# Fitting a minibinder to a RimI-like enzyme

A site built from both strand and helix poses two chemical problems at once: exposed backbone groups need hydrogen-bond partners, while a mixture of nonpolar and charged side chains needs a complementary surface. Here a 79-residue minibinder meets such a site on the ribosomal protein S18 acetylase RimI-like enzyme of an unclassified Janthinobacterium.

Target sequence: MFLPDNLDSLHTYAAKLGSHALRCEAWVAQKLVGLIAIYCNDHGTRTAFISNVSVLPDWYNRGIATQLLARAIEEARLAGMHEIRLEVDQDNASAIGLYCKAGFGKVSGTAQSIFMQRCIRI

Starting binder: SNIKVRSDNAEAQLKFIDDFMAEFKNAKTLEEKRKVAEKYKKKAKEMEEKGEFSYFQLQFLLMVVDQALKIAEEAAAKQ

Predicted complex (target, then binder):
């Protein structure tokens, strides 16, 4: 994680990033069935970060994760971000496939996780 | 559409960050700073359990507290 290495800078950075965290929520009627969070707060690097995408099991295979991801990408673009990064478990083939279809590519990894990135077109 | 966009509770998060940083900087020893970090990690978890913080706010705040402690530990090691 690219966090400042002194307390005053960390304080300023944390306050700035926290004010722009967004959740994209998928609702069916009045039931929350899917969620993705995206942090669009680092205007110095213009790099957004997706934490995770979650869809309730009964709602799998209906395009909800695809719609959430597409909306998160659009929200990052509207917030002025130039790229998006994320971390995903190496054994999560379904999520990796979703991200690849959305234009993400692997940029690095560990034994258990990969980091993926895509650019945002203006 | 069925997709809604919501902002996390930025006011509560900002207050948490300000309170933590003030208390953390005021702590005189590394041991006292560790206790402040533990106190605020517990507080963040409790606020997430009460619905005041989202899961994502919790993860972000835990990283901020851990980084502050790392900074203090590294400063102490250089003396």
């Amino acid at each position: 994680m690219f966090l400042p290495d002194n307390l005053d800078s960390l304080h300023t950075y944390a306050a700035k990033l926290g004010s722009h965290a967004l959740r994209c929520e998928a609702w069916v009627a009045q039931k929350l069935v899917g969620l993705i969070a995206i942090y669009c707060n680092d205007h110095g690097t213009r790099t957004a970060f997706i934490s995770n995408v979650s869809v309730l099991p009964d709602w799998y295979n209906r395009g909800i994760a695809t719609q959430l991801l597409a909306r998160a990408i659009e929200e990052a673009r509207l917030a002025g971000m130039h790229e998006i990064r994320l971390e995903v478990d190496q054994d999560n083939a379904s999520a990796i496939g979703l991200y690849c279809k959305a234009g993400f590519g692997k940029v690095s990894g560990t034994a258990q996780s990969i980091f993926m990135q895509r650019c945002i077109r203006i | 559409s069925n997709i809604k966009v919501r902002s996390d509770n930025a006011e509560a998060q900002l207050k948490f960050i300000d309170d933590f940083m003030a208390e953390f900087k005021n702590a005189k020893t590394l041991e006292e700073k560790r206790k402040v970090a533990e106190k605020y990690k517990k507080k963040a978890k409790e606020m997430e359990e009460k619905g005041e913080f989202s899961y994502f706010q919790l993860q972000f705040l835990l990283m901020v507290v851990d980084q502050a402690l790392k900074i203090a530990e590294e400063a102490a090691a250089k003396q």

All structures and binding effects are computed, and none has been tested experimentally. Each step applies one or more swaps to the reference, the best design so far. Residues belong to the binder unless identified as the target's.

## Met21Phe/Lys25Arg

With Met21Phe/Lys25Arg in the first helix, predicted binding is about the same, and the reference stands. Phe21 covers target Leu10 and His11 as methionine does. Arg25 keeps the salt bridge to target Asp8, trading contact with target Leu7 for a hydrogen bond to target His11.

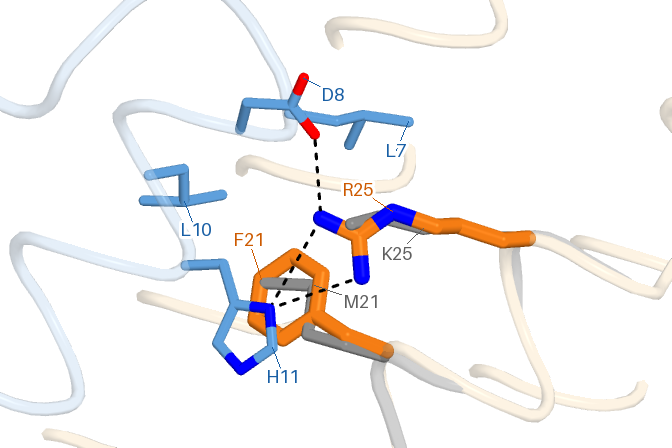
Met21Phe/Lys25Arg, with old side chains gray, new ones orange, and target Leu7, Asp8, Leu10 and His11 blue. These views use one predicted model apiece and draw its polar contacts as dashes; the description keeps to bonds found in a majority of the models.

## Asp18Arg/Phe56Tyr

Upon Asp18Arg/Phe56Tyr, the complex is expected to form about as readily, and neither swap is kept. Position 18 loses its hydrogen bond to target His11, and position 56, in the third helix, leaves target Ala37 and Tyr39. The contacts do not explain why these losses are tolerated.

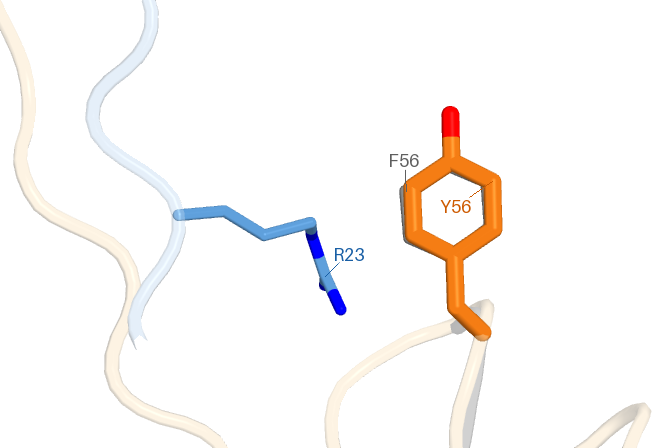
Phe56Tyr, shown with target Arg23.

## Met21Phe

No effect on affinity is expected from Met21Phe alone, so methionine stays. Both side chains rest against target Leu10 and His11, suggesting that this patch accommodates a ring without rewarding it.

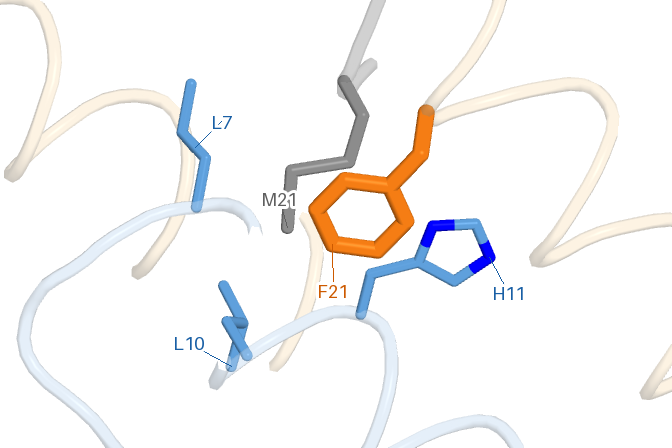
Met21Phe beside target Leu7, Leu10 and His11.

## Gln67His

The modelled Gln67His variant looks neither better nor worse than the reference and is set aside. From the third helix, histidine reproduces glutamine's contacts with target Leu3 and Leu10 and its hydrogen bond to the backbone of target Pro4, apparently serving as an equivalent donor.

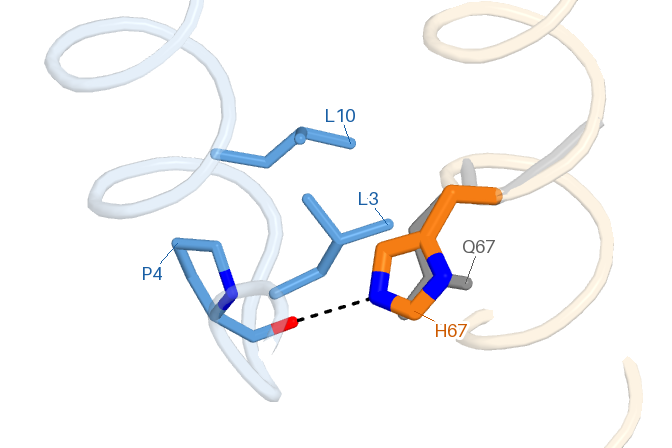
Gln67His with target Leu3, Pro4 and Leu10.

## Ser7Ala

Ser7Ala is predicted to leave the binder holding more tightly, and it becomes the reference. Serine, on the binder's strand, only grazes target Ala21, Leu22 and Arg23, whereas alanine nestles against Arg71 and Glu75 of a target helix. The backbone partner of target Trp27 changes from Asn2 to Lys4, implying that the strand slides by two residues. A methyl group may suit the aliphatic stems of those charged helix residues better than a hydroxyl, which is costly to bury.

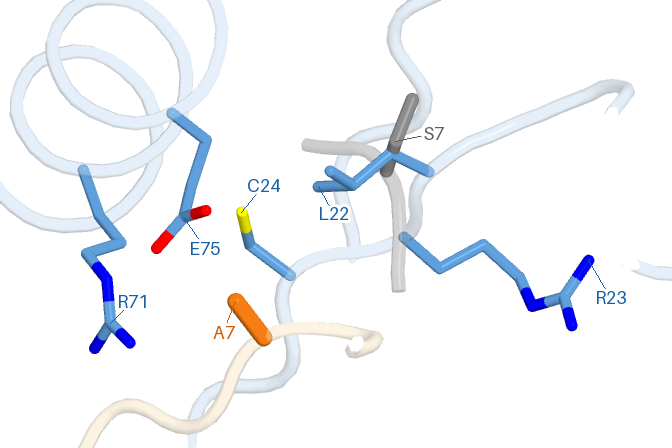
Ser7Ala among target Leu22, Arg23, Cys24, Arg71 and Glu75.

## Ala7Gly/Gln13Asp/Gln67Ile

It would seem that Ala7Gly/Gln13Asp/Gln67Ile leaves computed affinity lower, so it is dropped. Glycine loses alanine's packing, the pose shifts, and target Trp27 pairs with Asn2 again. Ile67 retains the nonpolar contacts but cannot donate a side-chain hydrogen bond to target Pro4, while position 13 remains peripheral. Either loss could contribute.

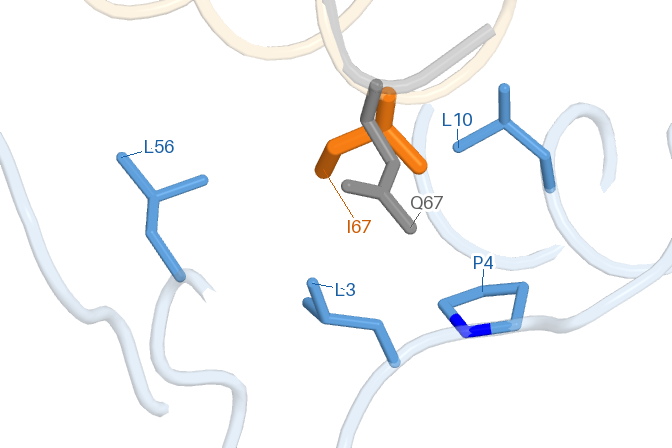
Gln67Ile with target Leu3, Pro4, Leu10 and Leu56.

## Asp8Thr/Met21Glu

With Asp8Thr/Met21Glu in place, predicted binding is far worse, and the reference stands. The variant cannot be placed reliably, so only the old contacts offer clues. Threonine lacks the charge with which loop residue Asp8 engages target Arg23, and glutamate introduces charge where Met21 covers target Leu10 and His11.

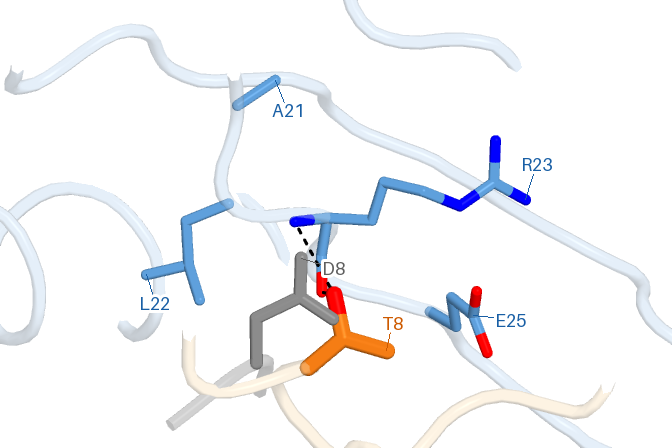
Asp8Thr, shown with target Ala21, Leu22, Arg23 and Glu25.

## Phe60Thr/Ile71Pro

Upon Phe60Thr/Ile71Pro, the complex is predicted to form less readily, and the pair is discarded. Phe60 lies against target Ala14 and Leu17, and Ile71 against target Asp5, Asn6 and Leu7; their replacements hardly reach the surface. Proline may also distort the third helix.

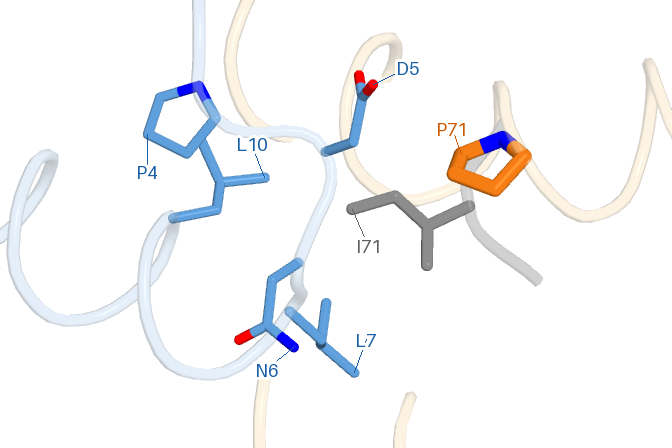
Ile71Pro near target Pro4, Asp5, Asn6, Leu7 and Leu10.

## Lys4Leu/Lys25Arg/Gln67Lys

The predicted effect of Lys4Leu/Lys25Arg/Gln67Lys on affinity is beneficial, and all three swaps carry forward. Lys67 still lies along target Leu3 and Leu10 but exchanges the hydrogen bond to target Pro4 for a salt bridge to target Asp5. Leu4 preserves backbone pairing with target Trp27, and Arg25 again engages target Asp8 and His11. Elsewhere, Arg6 gains a salt bridge to target Glu25. Better charge pairing is a plausible cause, though no swap is isolated.

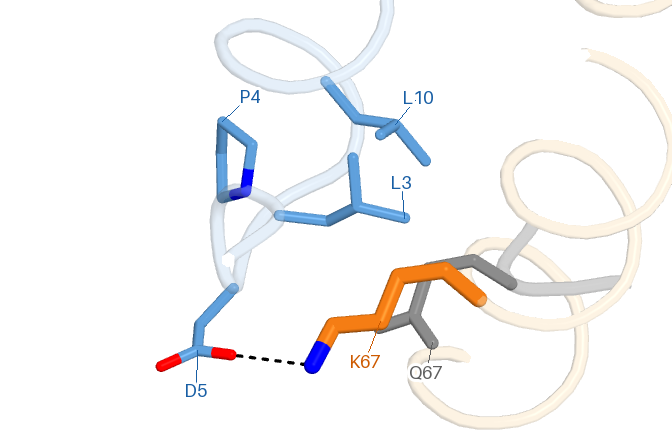
Gln67Lys beside target Leu3, Pro4, Asp5 and Leu10.

## Gln13His

The modelled Gln13His variant looks like a worse binder than the reference, so glutamine stays in the first helix. Histidine keeps the hydrogen bond to the backbone of target Ala14 and adds contact with target Gly18, which leaves the decline unexplained.

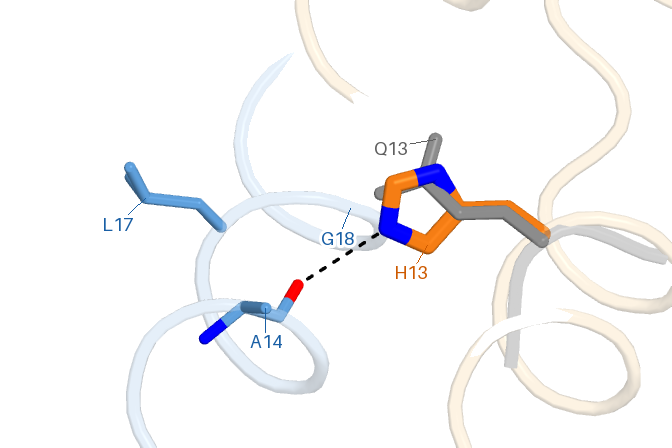
Gln13His with target Ala14, Leu17 and Gly18.

## Leu4Thr/Asp8Tyr/Met21Val

Leu4Thr/Asp8Tyr/Met21Val is expected to leave the binder holding far less tightly and is rejected. Backbone pairing survives at positions 4 and 8, but Tyr8 forfeits the salt bridge to target Arg23 and leans on target Glu25. The shorter Val21 no longer reaches target Leu10. Strand pairing alone appears insufficient to offset such side-chain losses.

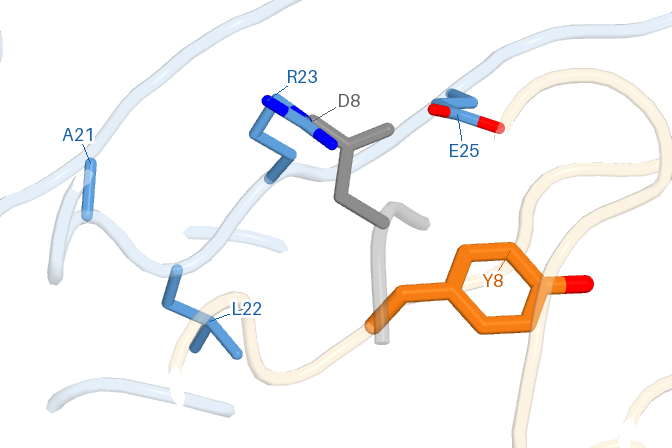
Asp8Tyr near target Ala21, Leu22, Arg23 and Glu25.

## Leu4Ile/Gln13Thr

Leu4Ile/Gln13Thr would seem to leave predicted affinity much lower, and the reference holds. Ile4 still pairs with target Trp27, while Thr13 touches target Gly18 and loses the hydrogen bond to target Ala14, perhaps for lack of reach. The bridge from Arg6 to target Glu25 also disappears, and the two swaps' contributions cannot be separated.

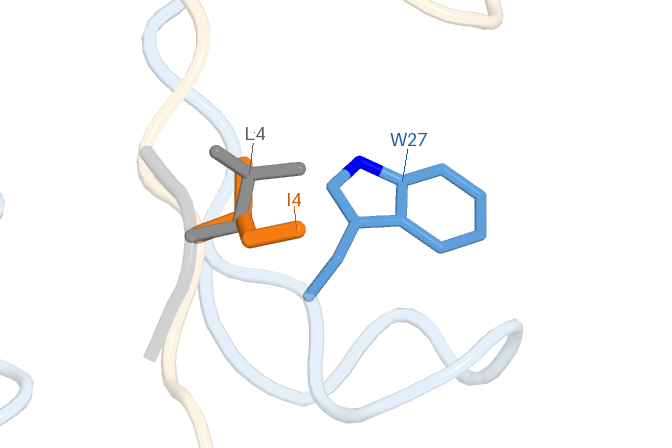
Leu4Ile beside target Trp27.

## Val5Ile/Arg6Lys

With Val5Ile/Arg6Lys in the strand, the binder is predicted to bind better, giving a new reference. Where valine contacts only target Arg71, isoleucine also reaches target Ala26, Gln67 and Leu68, although a backbone hydrogen bond to that arginine is lost. Lys6 retains backbone pairing with target Glu25 and contact with target Trp27, but no salt bridge. Fuller packing between the target's strand and helix may outweigh these polar losses.

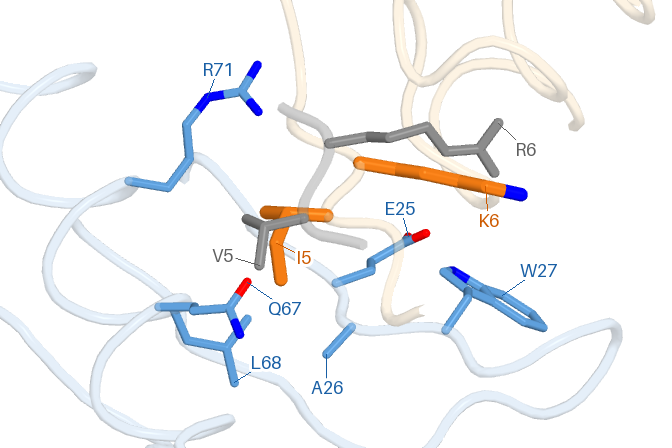
Val5Ile/Arg6Lys with target Glu25, Ala26, Trp27, Gln67, Leu68 and Arg71.

## Phe24Val/Arg25Leu/Ser54Thr

Upon Phe24Val/Arg25Leu/Ser54Thr, the complex is expected to form less readily, so none is retained. Val24 falls short of target Leu7, which the ring reaches. Leu25 picks up that contact but sacrifices the polar links to target Asp8 and His11. Loop residue 54 stays against target Glu25, making the first-helix swaps the likelier cause.

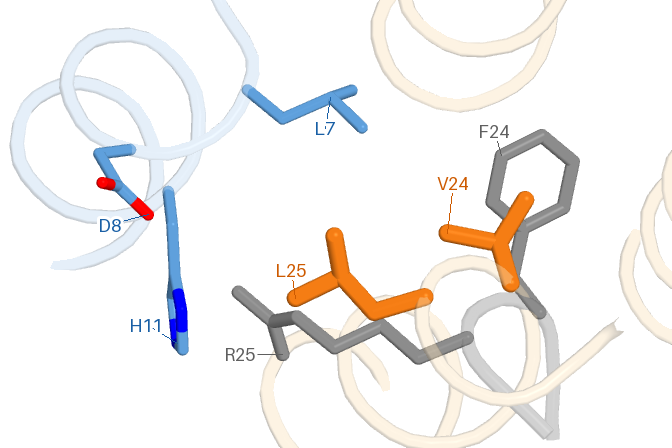
Phe24Val/Arg25Leu facing target Leu7, Asp8 and His11.

## Phe24Met/Tyr55Pro/Lys67Arg

The computed effect of Phe24Met/Tyr55Pro/Lys67Arg on affinity is strongly detrimental, and the reference is unchanged. Met24 only brushes target Leu7. Pro55 still touches target Trp27 but, lacking an amide hydrogen, loses the backbone bond to target Glu25. Arg67 bonds to the backbone of target Pro4 instead of bridging to target Asp5. Any of these could matter.

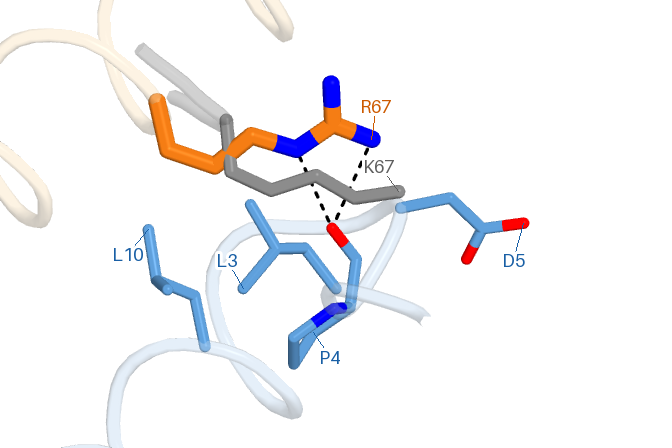
Lys67Arg with target Leu3, Pro4, Asp5 and Leu10.

## Ile5Val/Ala7Ser

The modelled Ile5Val/Ala7Ser variant looks like a far worse binder and is discarded. Serine withdraws from target Arg71 and Glu75, Val5 takes its place, and target Trp27 returns to Asn2 as the pose shifts. This reversion supports the inference that position 7 helps set the strand's register.

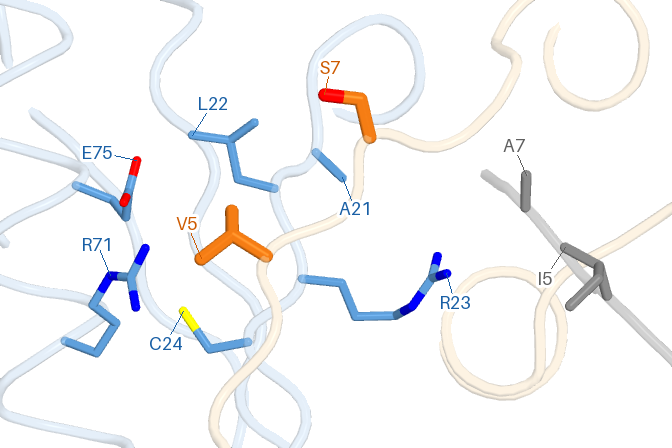
Ile5Val/Ala7Ser among target Ala21, Leu22, Arg23, Cys24, Arg71 and Glu75.

## Asn2Pro/Tyr55Gly

Asn2Pro/Tyr55Gly is predicted to leave the binder holding more tightly, and both swaps are kept. Position 2 remains marginal to the interface. Gly55 gives up tyrosine's contact with target Trp27 but preserves the backbone bond to target Glu25, while Gln57 now meets target Leu17. Less bulk may let the third helix settle, though the contacts offer no clear explanation.

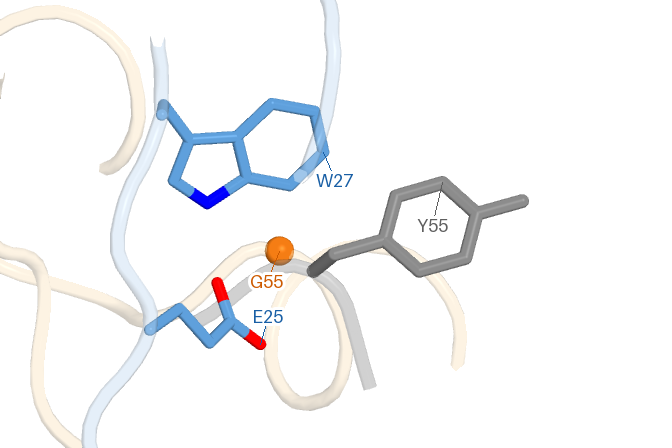
Tyr55Gly beside target Glu25 and Trp27.

## Lys6Ile/Ile17Leu/Phe56Met

It would seem that Lys6Ile/Ile17Leu/Phe56Met leaves computed affinity far lower, so the reference stays. No dependable bound arrangement emerges. In the reference, Lys6 lies against target Trp27, Ile17 against target Ala14 and Ala15, and Phe56 against target Arg23, Glu25 and Leu35. Reshaping all three patches together may spoil the fit.

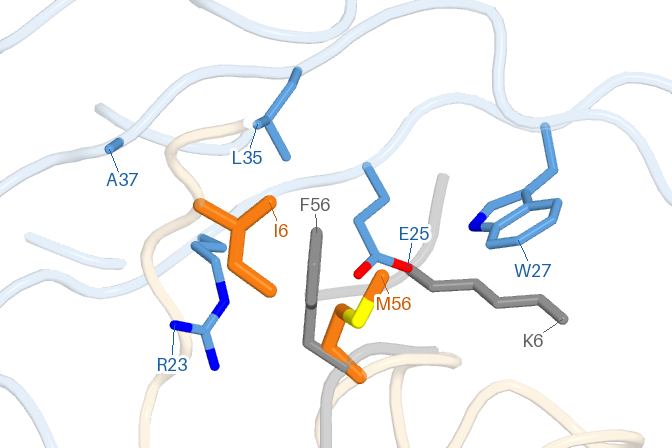
Lys6Ile/Phe56Met laid onto the reference pose, with target Arg23, Glu25, Trp27, Leu35 and Ala37.

## The resulting design and the target's preferences

The best design carries Asn2Pro/Lys4Leu/Val5Ile/Arg6Lys/Ser7Ala/Lys25Arg/Tyr55Gly/Gln67Lys. It is predicted to bind far better than the start, with a confidently modelled interface.

Final binder: SPILIKADNAEAQLKFIDDFMAEFRNAKTLEEKRKVAEKYKKKAKEMEEKGEFSGFQLQFLLMVVDKALKIAEEAAAKQ

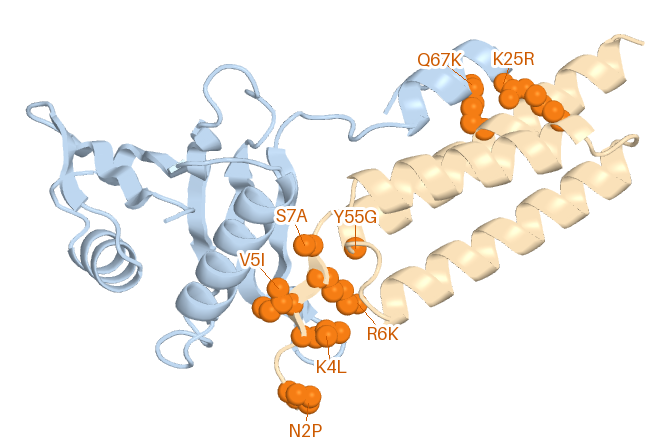
The final complex, with the target pale blue, the binder pale orange, and side chains differing from the start as orange spheres.

The predictions favor a binder whose residues 4, 6 and 8 pair with the backbone of target Trp27, Glu25 and Arg23. Between them, they favor nonpolar side chains facing target Arg71: isoleucine at 5 and alanine at 7, the latter being the only gain isolated by a single swap. Aspartate at 8 complements target Arg23.

On the helices, they favor glutamine at 13, hydrophobic side chains at 17, 21, 24, 56, 60 and 71, and arginine at 25 and lysine at 67 opposite target Asp8 and Asp5. Glycine at 55 keeps an amide available to target Glu25.

They disfavor serine at 7 and histidine at 13. Less certainly, because the evidence comes from combined swaps, they also advise against glycine at 7, removing the charge at 8 or 25, shrinking or charging the hydrophobic helix contacts, and proline at 55 or 71.